Engineer: The target is the bacterial toxin YoeB, with this sequence: MISFRERAWDDYLFWQQTNKAIHKRINLLIKDIQRNPFEGIGKPEPLKYEFSGFWSRRIDDEHRLVYTFIDDNLIIVQCRYHY

The starting nanobody, numbered sequentially along its chain, is: EVQLLESGGGEVQPGGSLRLSCAASGFTVRTNPMSWYRQAPGKQREWVSTIYQFDFTAYAESVKGRFTISRDNAKNTLYLQMSSLRAEDTAVYYCATISPEDDGPYLGIKTYWGQGTLVTVKP

Co-folded model of the target and the binder:
């Protein structure tokens, strides 16, 4: 199961309406995460300090897709801006 | 309900070793990220290490090569093996996990903490 937290859903809809290339990039990243949770495209890395427990993948220089797995469910917490 | 109970703290000489344990209930350590944090007197709580699914791990730079995070899925227990201990490792050590919450702040994820176990490295 894939779950978007409230901020991540707002970010996703923002991209769907404003930038089709970024929206498509996010979709590719999510598909890759489902196949390879912690390796693959977008330079996956575990986050540290106050964001420990999460991973990130690069959307572009400015934007990150931030996610975690809880009880084997993929949870997207952000997909706009840097964390 | 999520509960975390740390144990294994104590006094040790510089260069010594300790193993901390964190017994978890209310969730499964195999399928959730688990972390260790520490707080020295008068300082902010700082991140030490996190273990993820498939045993991916991350460490704070100050503990790399000296500390090893691990878990026993059958006992639902998280461990921190500490070696080459130094005076600056003196702190209360906490285990932690994350869970989704409806009253979510910015990320909609809450961190759950144990009560801590004291590690003292003698001068």
């Amino acid at each position: 199961m894939i779950s978007f937290r409230e901020r991540a859903w707002d970010d996703y809809l923002f991209w769907q309406q404003t930038n089709k290339a970024i929206h498509k990039r996010i979709n590719l990243l999510i598909k890759d995460i489902q196949r390879n949770p912690f390796e693959g495209i977008g330079k996956p890395e575990p986050l540290k300090y106050e964001f420990s427990g999460f991973w990130s993948r690069r959307i572009d220089d400015e934007h990150r897709l931030v996610y975690t797995f809880i009880d084997d469910n993929l949870i997207i917490v952000q997909c706009r801006y840097h964390y | 309900e999520v509960q975390l109970l740390e144990s294994g703290g104590g006094e040790v000489q510089p260069g010594g070793s300790l193993r901390l344990s964190c017994a978890a209930s209310g969730f499964t350590v195999r399928t959730n990220p688990m972390s260790w944090y520490r707080q020295a007197p008068g300082k902010q709580r700082e991140w030490v290490s996190t273990i993820y699914q498939f045993d991916f791990t991350a460490y704070a730079e100050s503990v790399k090569g000296r500390f090893t995070i691990s878990r026993d899925n059958a006992k639902n227990t998280l461990y921190l093996q500490m070696s080459s201990l130094r005076a600056e490792d003196t702190a209360v050590y906490y285990c932690a996990t994350i869970s989704p919450e409806d009253d979510g702040p910015y990320l909609g994820i809450k961190t759950y903490w144990g009560q801590g176990t004291l590690v003292t490295v003698k001068p």

Analyst: All the structures and binding outcomes we discuss are computed predictions, and none is a measurement.

Engineer: The first round puts F56R into the binder's CDR2. How does it compare with the starting design, our baseline?

Analyst: F56R scores far below it. The binder's Phe56 rests against Phe38, Glu39 and Trp55 of the target, while the arginine variant has no reliable predicted placement. Arginine might seem a partner for that glutamate, but the two aromatic neighbours probably make this patch better suited to a ring.

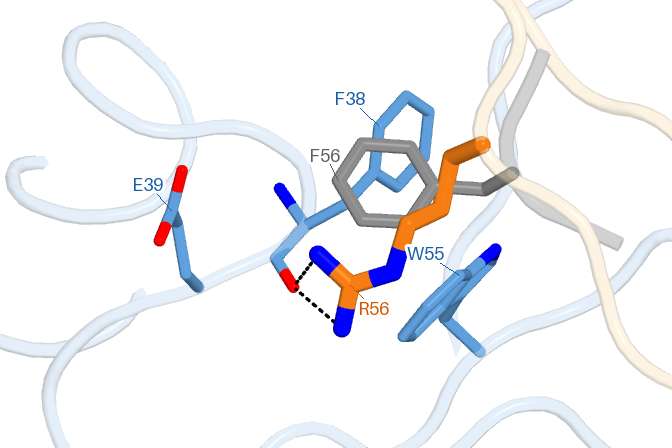
F56R beside target Phe38, Glu39 and Trp55, with the old side chain in gray, the new one in orange and target residues in blue. Here and below, any dashes link polar atoms that lie close in one sampled model; the discussion ignores those that don't recur across predictions.

Engineer: What does N32M do in CDR1?

Analyst: It scores far below the baseline. The binder's Asn32 touches target Ile70 and hydrogen bonds to Asp71, and methionine keeps only the Ile70 contact. The binder's Tyr52 also loses its hydrogen bonds to the target backbone. A salt bridge appears between binder Arg30 and target Asp72, but it apparently cannot make up for the lost polar contacts.

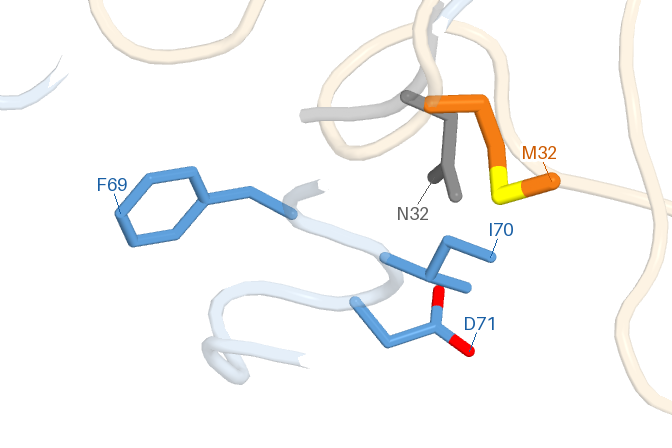
N32M next to target Phe69, Ile70 and Asp71.

Engineer: And the combination R30L/P33Y/E101R?

Analyst: That scores far below the baseline, with no dependable model of the complex. In the baseline, binder Pro33 lies against target Gly53, binder Arg30 only grazes target Asp72, and binder Glu101 has no lasting contact. Tyrosine may be too large for the proline's space, but the three substitutions come together, so none can be singled out.

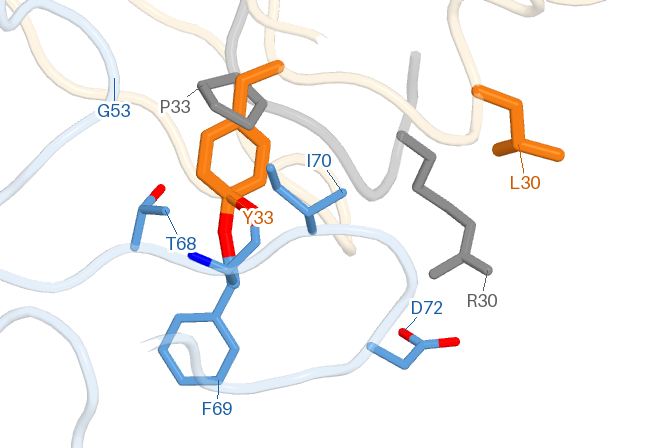
P33Y and R30L with target Gly53, Thr68, Phe69, Ile70 and Asp72.

Engineer: How does F56D fare?

Analyst: F56D scores far below the baseline. Aspartate removes the ring that meets target Phe38, Glu39 and Trp55, and the binder's position becomes uncertain. Repulsion from Glu39 could contribute, but since both a positive and a negative residue do badly here, lost aromatic packing is the simpler inference.

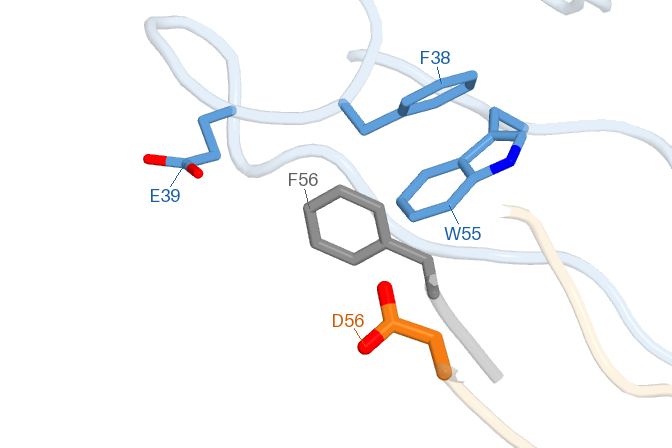
F56D alongside target Phe38, Glu39 and Trp55.

Engineer: What about Y52N, also in CDR2?

Analyst: It scores far below the baseline, and no convincing bound arrangement emerges. The binder's Tyr52 does two jobs: it fits against target Pro46, Gly53 and Trp55, and it hydrogen bonds to the backbone of Leu47 and Gly53. Asparagine can form hydrogen bonds too, but it probably lacks the reach and the broad surface this site calls for.

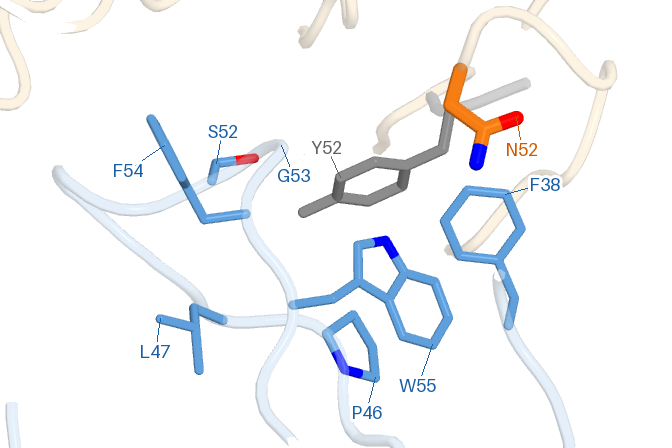
Y52N among target residues including Pro46, Leu47, Gly53 and Trp55.

Engineer: The next round is Y52R/S99G/G108F. What happens?

Analyst: The trio scores far below the baseline and cannot be placed with confidence. Binder Ser99 and Gly108 only brush target Ile70 and Arg5, respectively, so losing the well-connected tyrosine is a plausible cause, in keeping with Y52N. Still, adding one glycine and removing another could also reshape CDR3.

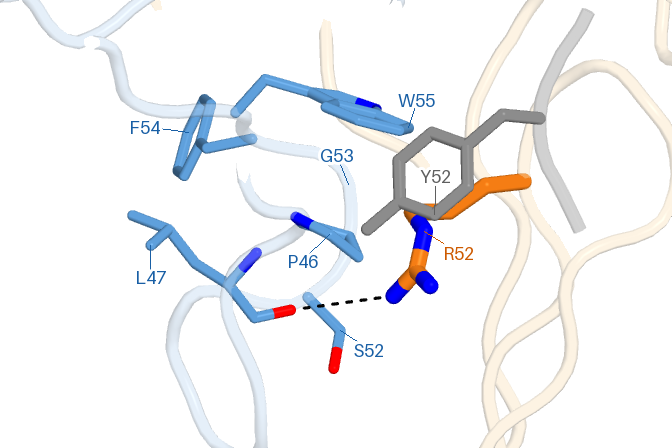
Y52R with target Pro46, Leu47 and the stretch from Ser52 to Trp55.

Engineer: Back in CDR1, how does N32S do?

Analyst: N32S scores below the baseline, a smaller drop than with methionine. Serine is polar but short, and it hardly reaches target Ile70 and Asp71, both of which asparagine engages. The binder's Thr31 picks up a hydrogen bond to Asp71, while its Phe56 loses touch with target Glu39. Both substitutions at position 32 suggest that a polar group long enough to meet Asp71 is useful.

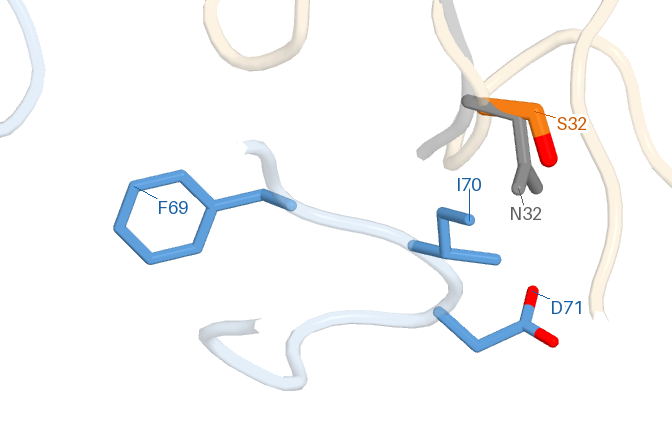
N32S near target Phe69, Ile70 and Asp71.

Engineer: What comes of T31A/Y52N/I98R, which changes all three CDRs?

Analyst: It scores far below the baseline, without a trustworthy docked structure. Binder Thr31 normally sits against target Asp71 and Asp72, and binder Ile98 covers target Gly53, Phe54, Thr68 and Ile70. Arginine looks ill suited to that largely nonpolar patch, but Y52N alone already causes a large drop, so this says little about the other two substitutions.

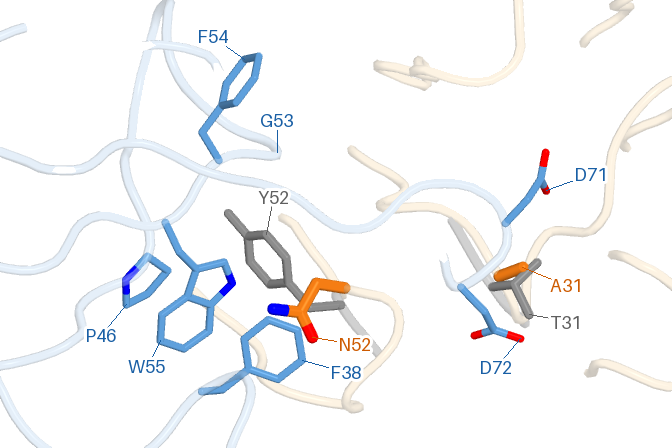
Y52N and T31A, laid onto the baseline's pose, with target residues including Pro46, Trp55, Asp71 and Asp72.

Engineer: And P33Q/E101R/Y106E?

Analyst: This set scores far below the baseline, and its binding geometry is unresolved. Of the three original binder residues, only Pro33 makes steady contact, with target Gly53. Its compact, rigid ring may matter, although both rounds that replace it also contain E101R, so their effects cannot be separated.

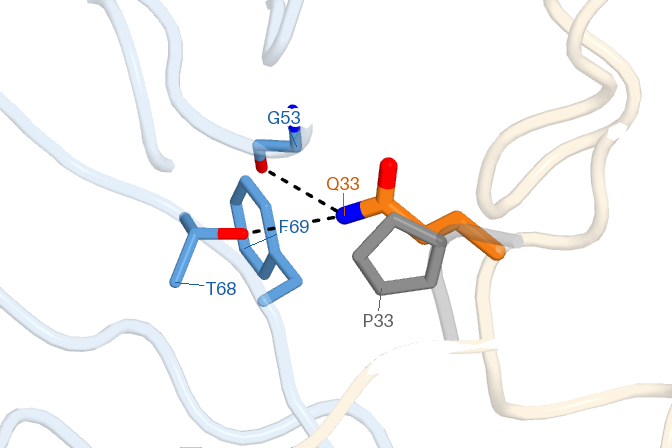
P33Q beside target Gly53, Thr68 and Phe69.

Engineer: How does A58L in CDR2 compare?

Analyst: A58L scores below the baseline. Alanine touches target Pro46, and leucine extends that contact to Trp55, with some gains elsewhere too. However, the binder's framework Trp47 loses its packing against target Lys48, Tyr49 and Ser52. The extra bulk may shift the binder enough to cost more than it adds.

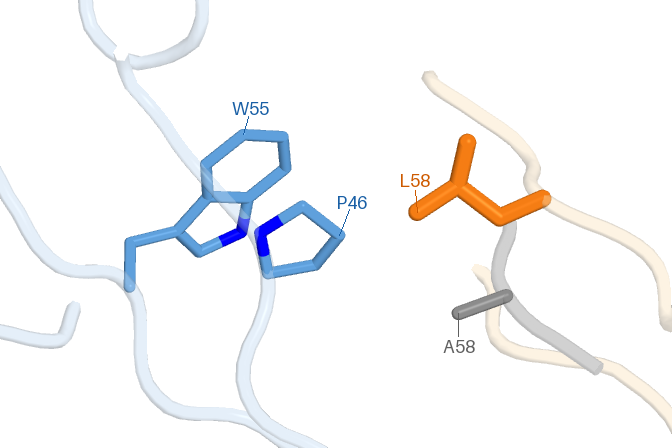
A58L with target Pro46 and Trp55.

Engineer: What is the result for Q53Y?

Analyst: It scores far below the baseline, and the prediction settles on no clear pose. The binder's Gln53 leans on target Phe38 and hydrogen bonds to Asp72. A bulky, stiff tyrosine perhaps cannot fit where the flexible amide serves both partners.

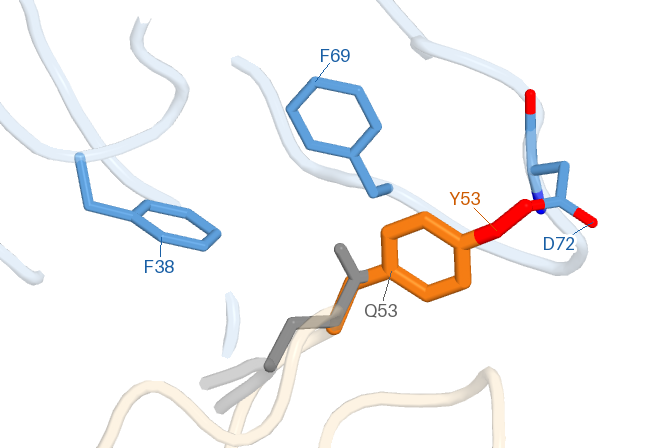
Q53Y near target Phe38, Phe69 and Asp72.

Engineer: What about T31S in CDR1?

Analyst: T31S scores above the baseline and is carried forward. Threonine makes a backbone-to-backbone hydrogen bond with target Asp71 and simply rests against Asp72. Serine keeps that bond and adds hydrogen bonding to Asp72, including between the backbones. The binder's Asn32 also gains packing on Asp71, and its Tyr52 on target Phe38. Dropping threonine's methyl group may let CDR1 settle closer to this acidic loop.

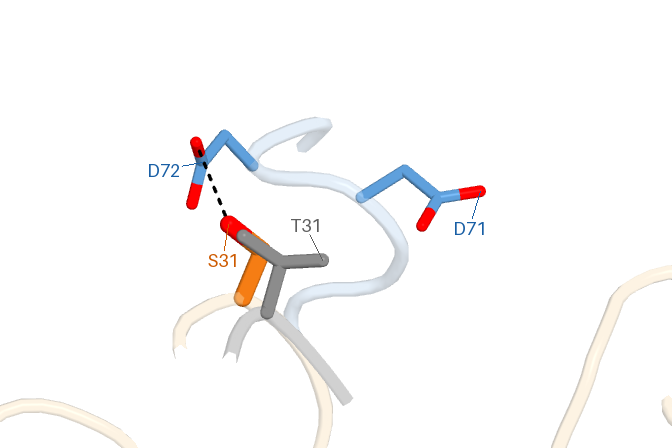
T31S beside target Asp71 and Asp72.

Engineer: With Ser31 in the baseline, what does L107F do in CDR3?

Analyst: It scores above that baseline and is kept as well. Leucine makes only glancing contact with target Arg5, whereas phenylalanine nestles among target Phe51, Phe54, Val66, Val77 and Tyr83. The neighbouring binder Tyr106 gains contact with target Glu50 and Phe51. Covering this hydrophobic patch probably outweighs the hydrogen bond lost between binder Ser35 and target Ser52.

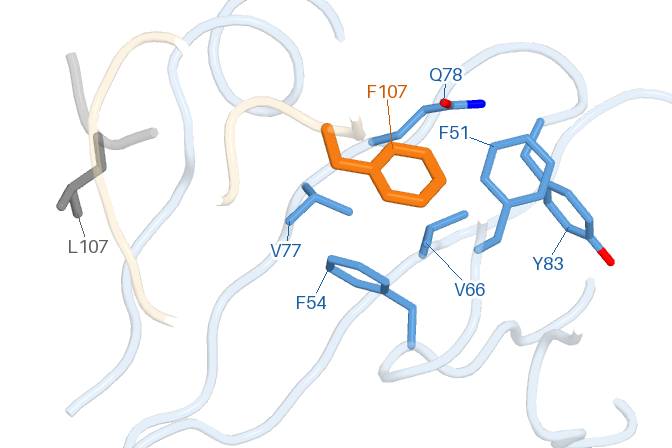
L107F, with the old binder laid onto the new pose, among target Phe51, Phe54, Val66, Val77, Gln78 and Tyr83.

Engineer: How does N32R/A58D/D103S fare on top of those two?

Analyst: The combination scores above the baseline, and all three substitutions join it. Binder Arg32 keeps the contact with target Ile70 and replaces asparagine's hydrogen bonds to Asp71 with a salt bridge. Binder Asp58 trades alanine's contact with target Pro46 for a salt bridge to Lys48, which is also no longer close to the like-charged binder Lys64. Binder Ser103 just skims target Arg5, where aspartate had no steady partner, and binder Ser31 loses a hydrogen bond to target Asp72. Better charge matching is a likely explanation, though no substitution is tested alone.

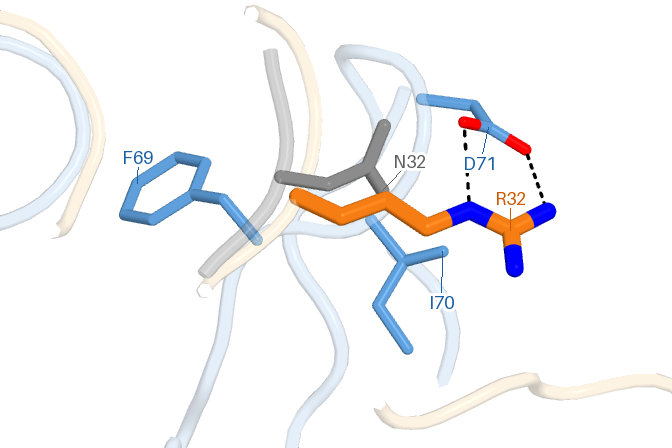
N32R next to target Phe69, Ile70 and Asp71.

Engineer: What happens with I98D in CDR3?

Analyst: I98D scores far below the updated baseline. Isoleucine sits snugly against target Gly53, Phe54, Thr68 and Ile70, while aspartate makes only marginal contact with Ser52, Phe54 and Ile70. Other CDR3 contacts go too, including the backbone hydrogen bond from binder Pro100 to target Arg5. A charged group is costly to strip of water, and this surface seems to offer it nothing in return.

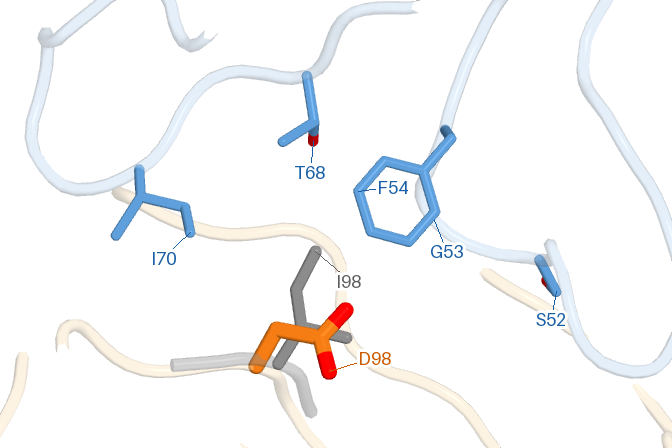
I98D with target Ser52, Gly53, Phe54, Thr68 and Ile70.

Engineer: And D58E/Y106P/F107W?

Analyst: Together they score below the baseline. Binder Glu58 retains the salt bridge to target Lys48 and touches Pro46. Binder Trp107 holds most of the hydrophobic patch, losing target Leu47 but adding a hydrogen bond to Gln78. Binder Pro106 gives up tyrosine's contacts with target Glu50 and Phe51, and the bond from binder Pro100 to target Arg5 disappears. Proline may distort the loop, but either of the larger side chains could also be responsible.

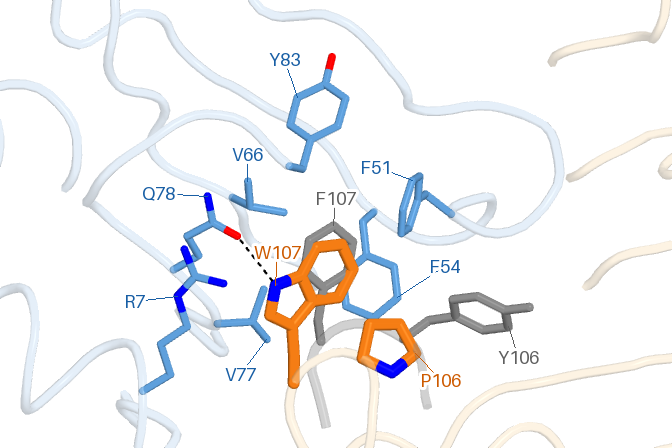
F107W and Y106P with target residues including Phe51, Phe54, Val66, Val77, Gln78 and Tyr83.

Engineer: How does Y106R do by itself?

Analyst: It scores about level with the baseline, so tyrosine stays. Arginine loses the contact with target Phe51 but still lies along Glu50 and hydrogen bonds to its backbone, while binder Ile98 slips off target Gly53. The gains and losses may roughly cancel, which suggests that position 106 does not require a ring.

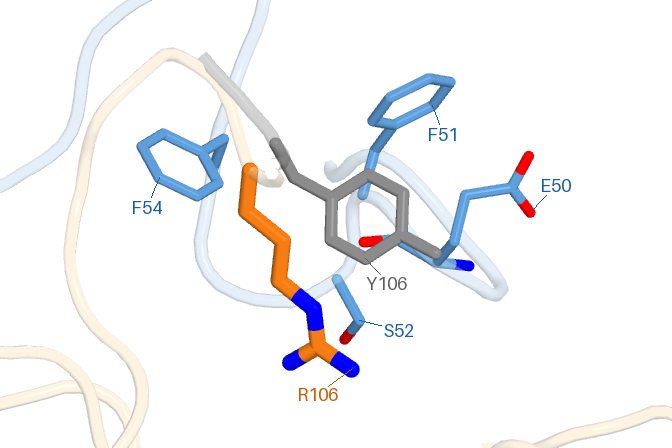
Y106R beside target Glu50, Phe51, Ser52 and Phe54.

Engineer: Which design ranks highest overall?

Analyst: The one carrying T31S/N32R/A58D/D103S/L107F. It scores far above the start, and its interface is predicted with confidence. Its sequence is: EVQLLESGGGEVQPGGSLRLSCAASGFTVRSRPMSWYRQAPGKQREWVSTIYQFDFTDYAESVKGRFTISRDNAKNTLYLQMSSLRAEDTAVYYCATISPEDSGPYFGIKTYWGQGTLVTVKP

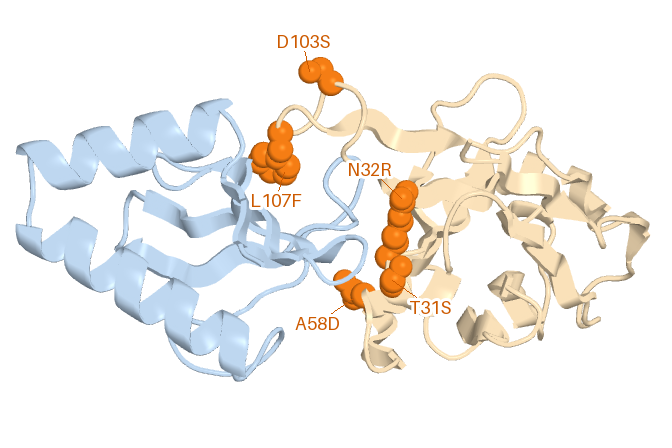
The whole final complex, with the target in pale blue, the binder in pale orange and the side chains that differ from the start as orange spheres.

Engineer: So what does this target want from a binder?

Analyst: The predictions favor hydrophobic packing from both CDR2 and CDR3. In CDR2, that means aromatic residues at 52 and 56, facing the target surface around Phe38 and Trp55, with Tyr52 also bonding to the target backbone and glutamine retained at 53. In CDR3, it means a nonpolar Ile98 against target Phe54 and Ile70, and phenylalanine at 107 in the patch lined by target Phe51, Phe54, Val66, Val77 and Tyr83.

Around that core, they favor well-matched polar groups: a small serine at binder position 31 beside target Asp71 and, supported only as part of a combination, arginine at 32 for Asp71 and aspartate at 58 for target Lys48. Binder position 106 accepts tyrosine or arginine.

On the binder, the predictions argue against a charge at 56, aspartate at 98, replacing Tyr52, tyrosine at 53, leucine at 58, and side chains at 32 that cannot make a polar link to target Asp71. Keeping Pro33 and avoiding proline at 106 also look prudent, though that evidence comes only from rounds with several substitutions.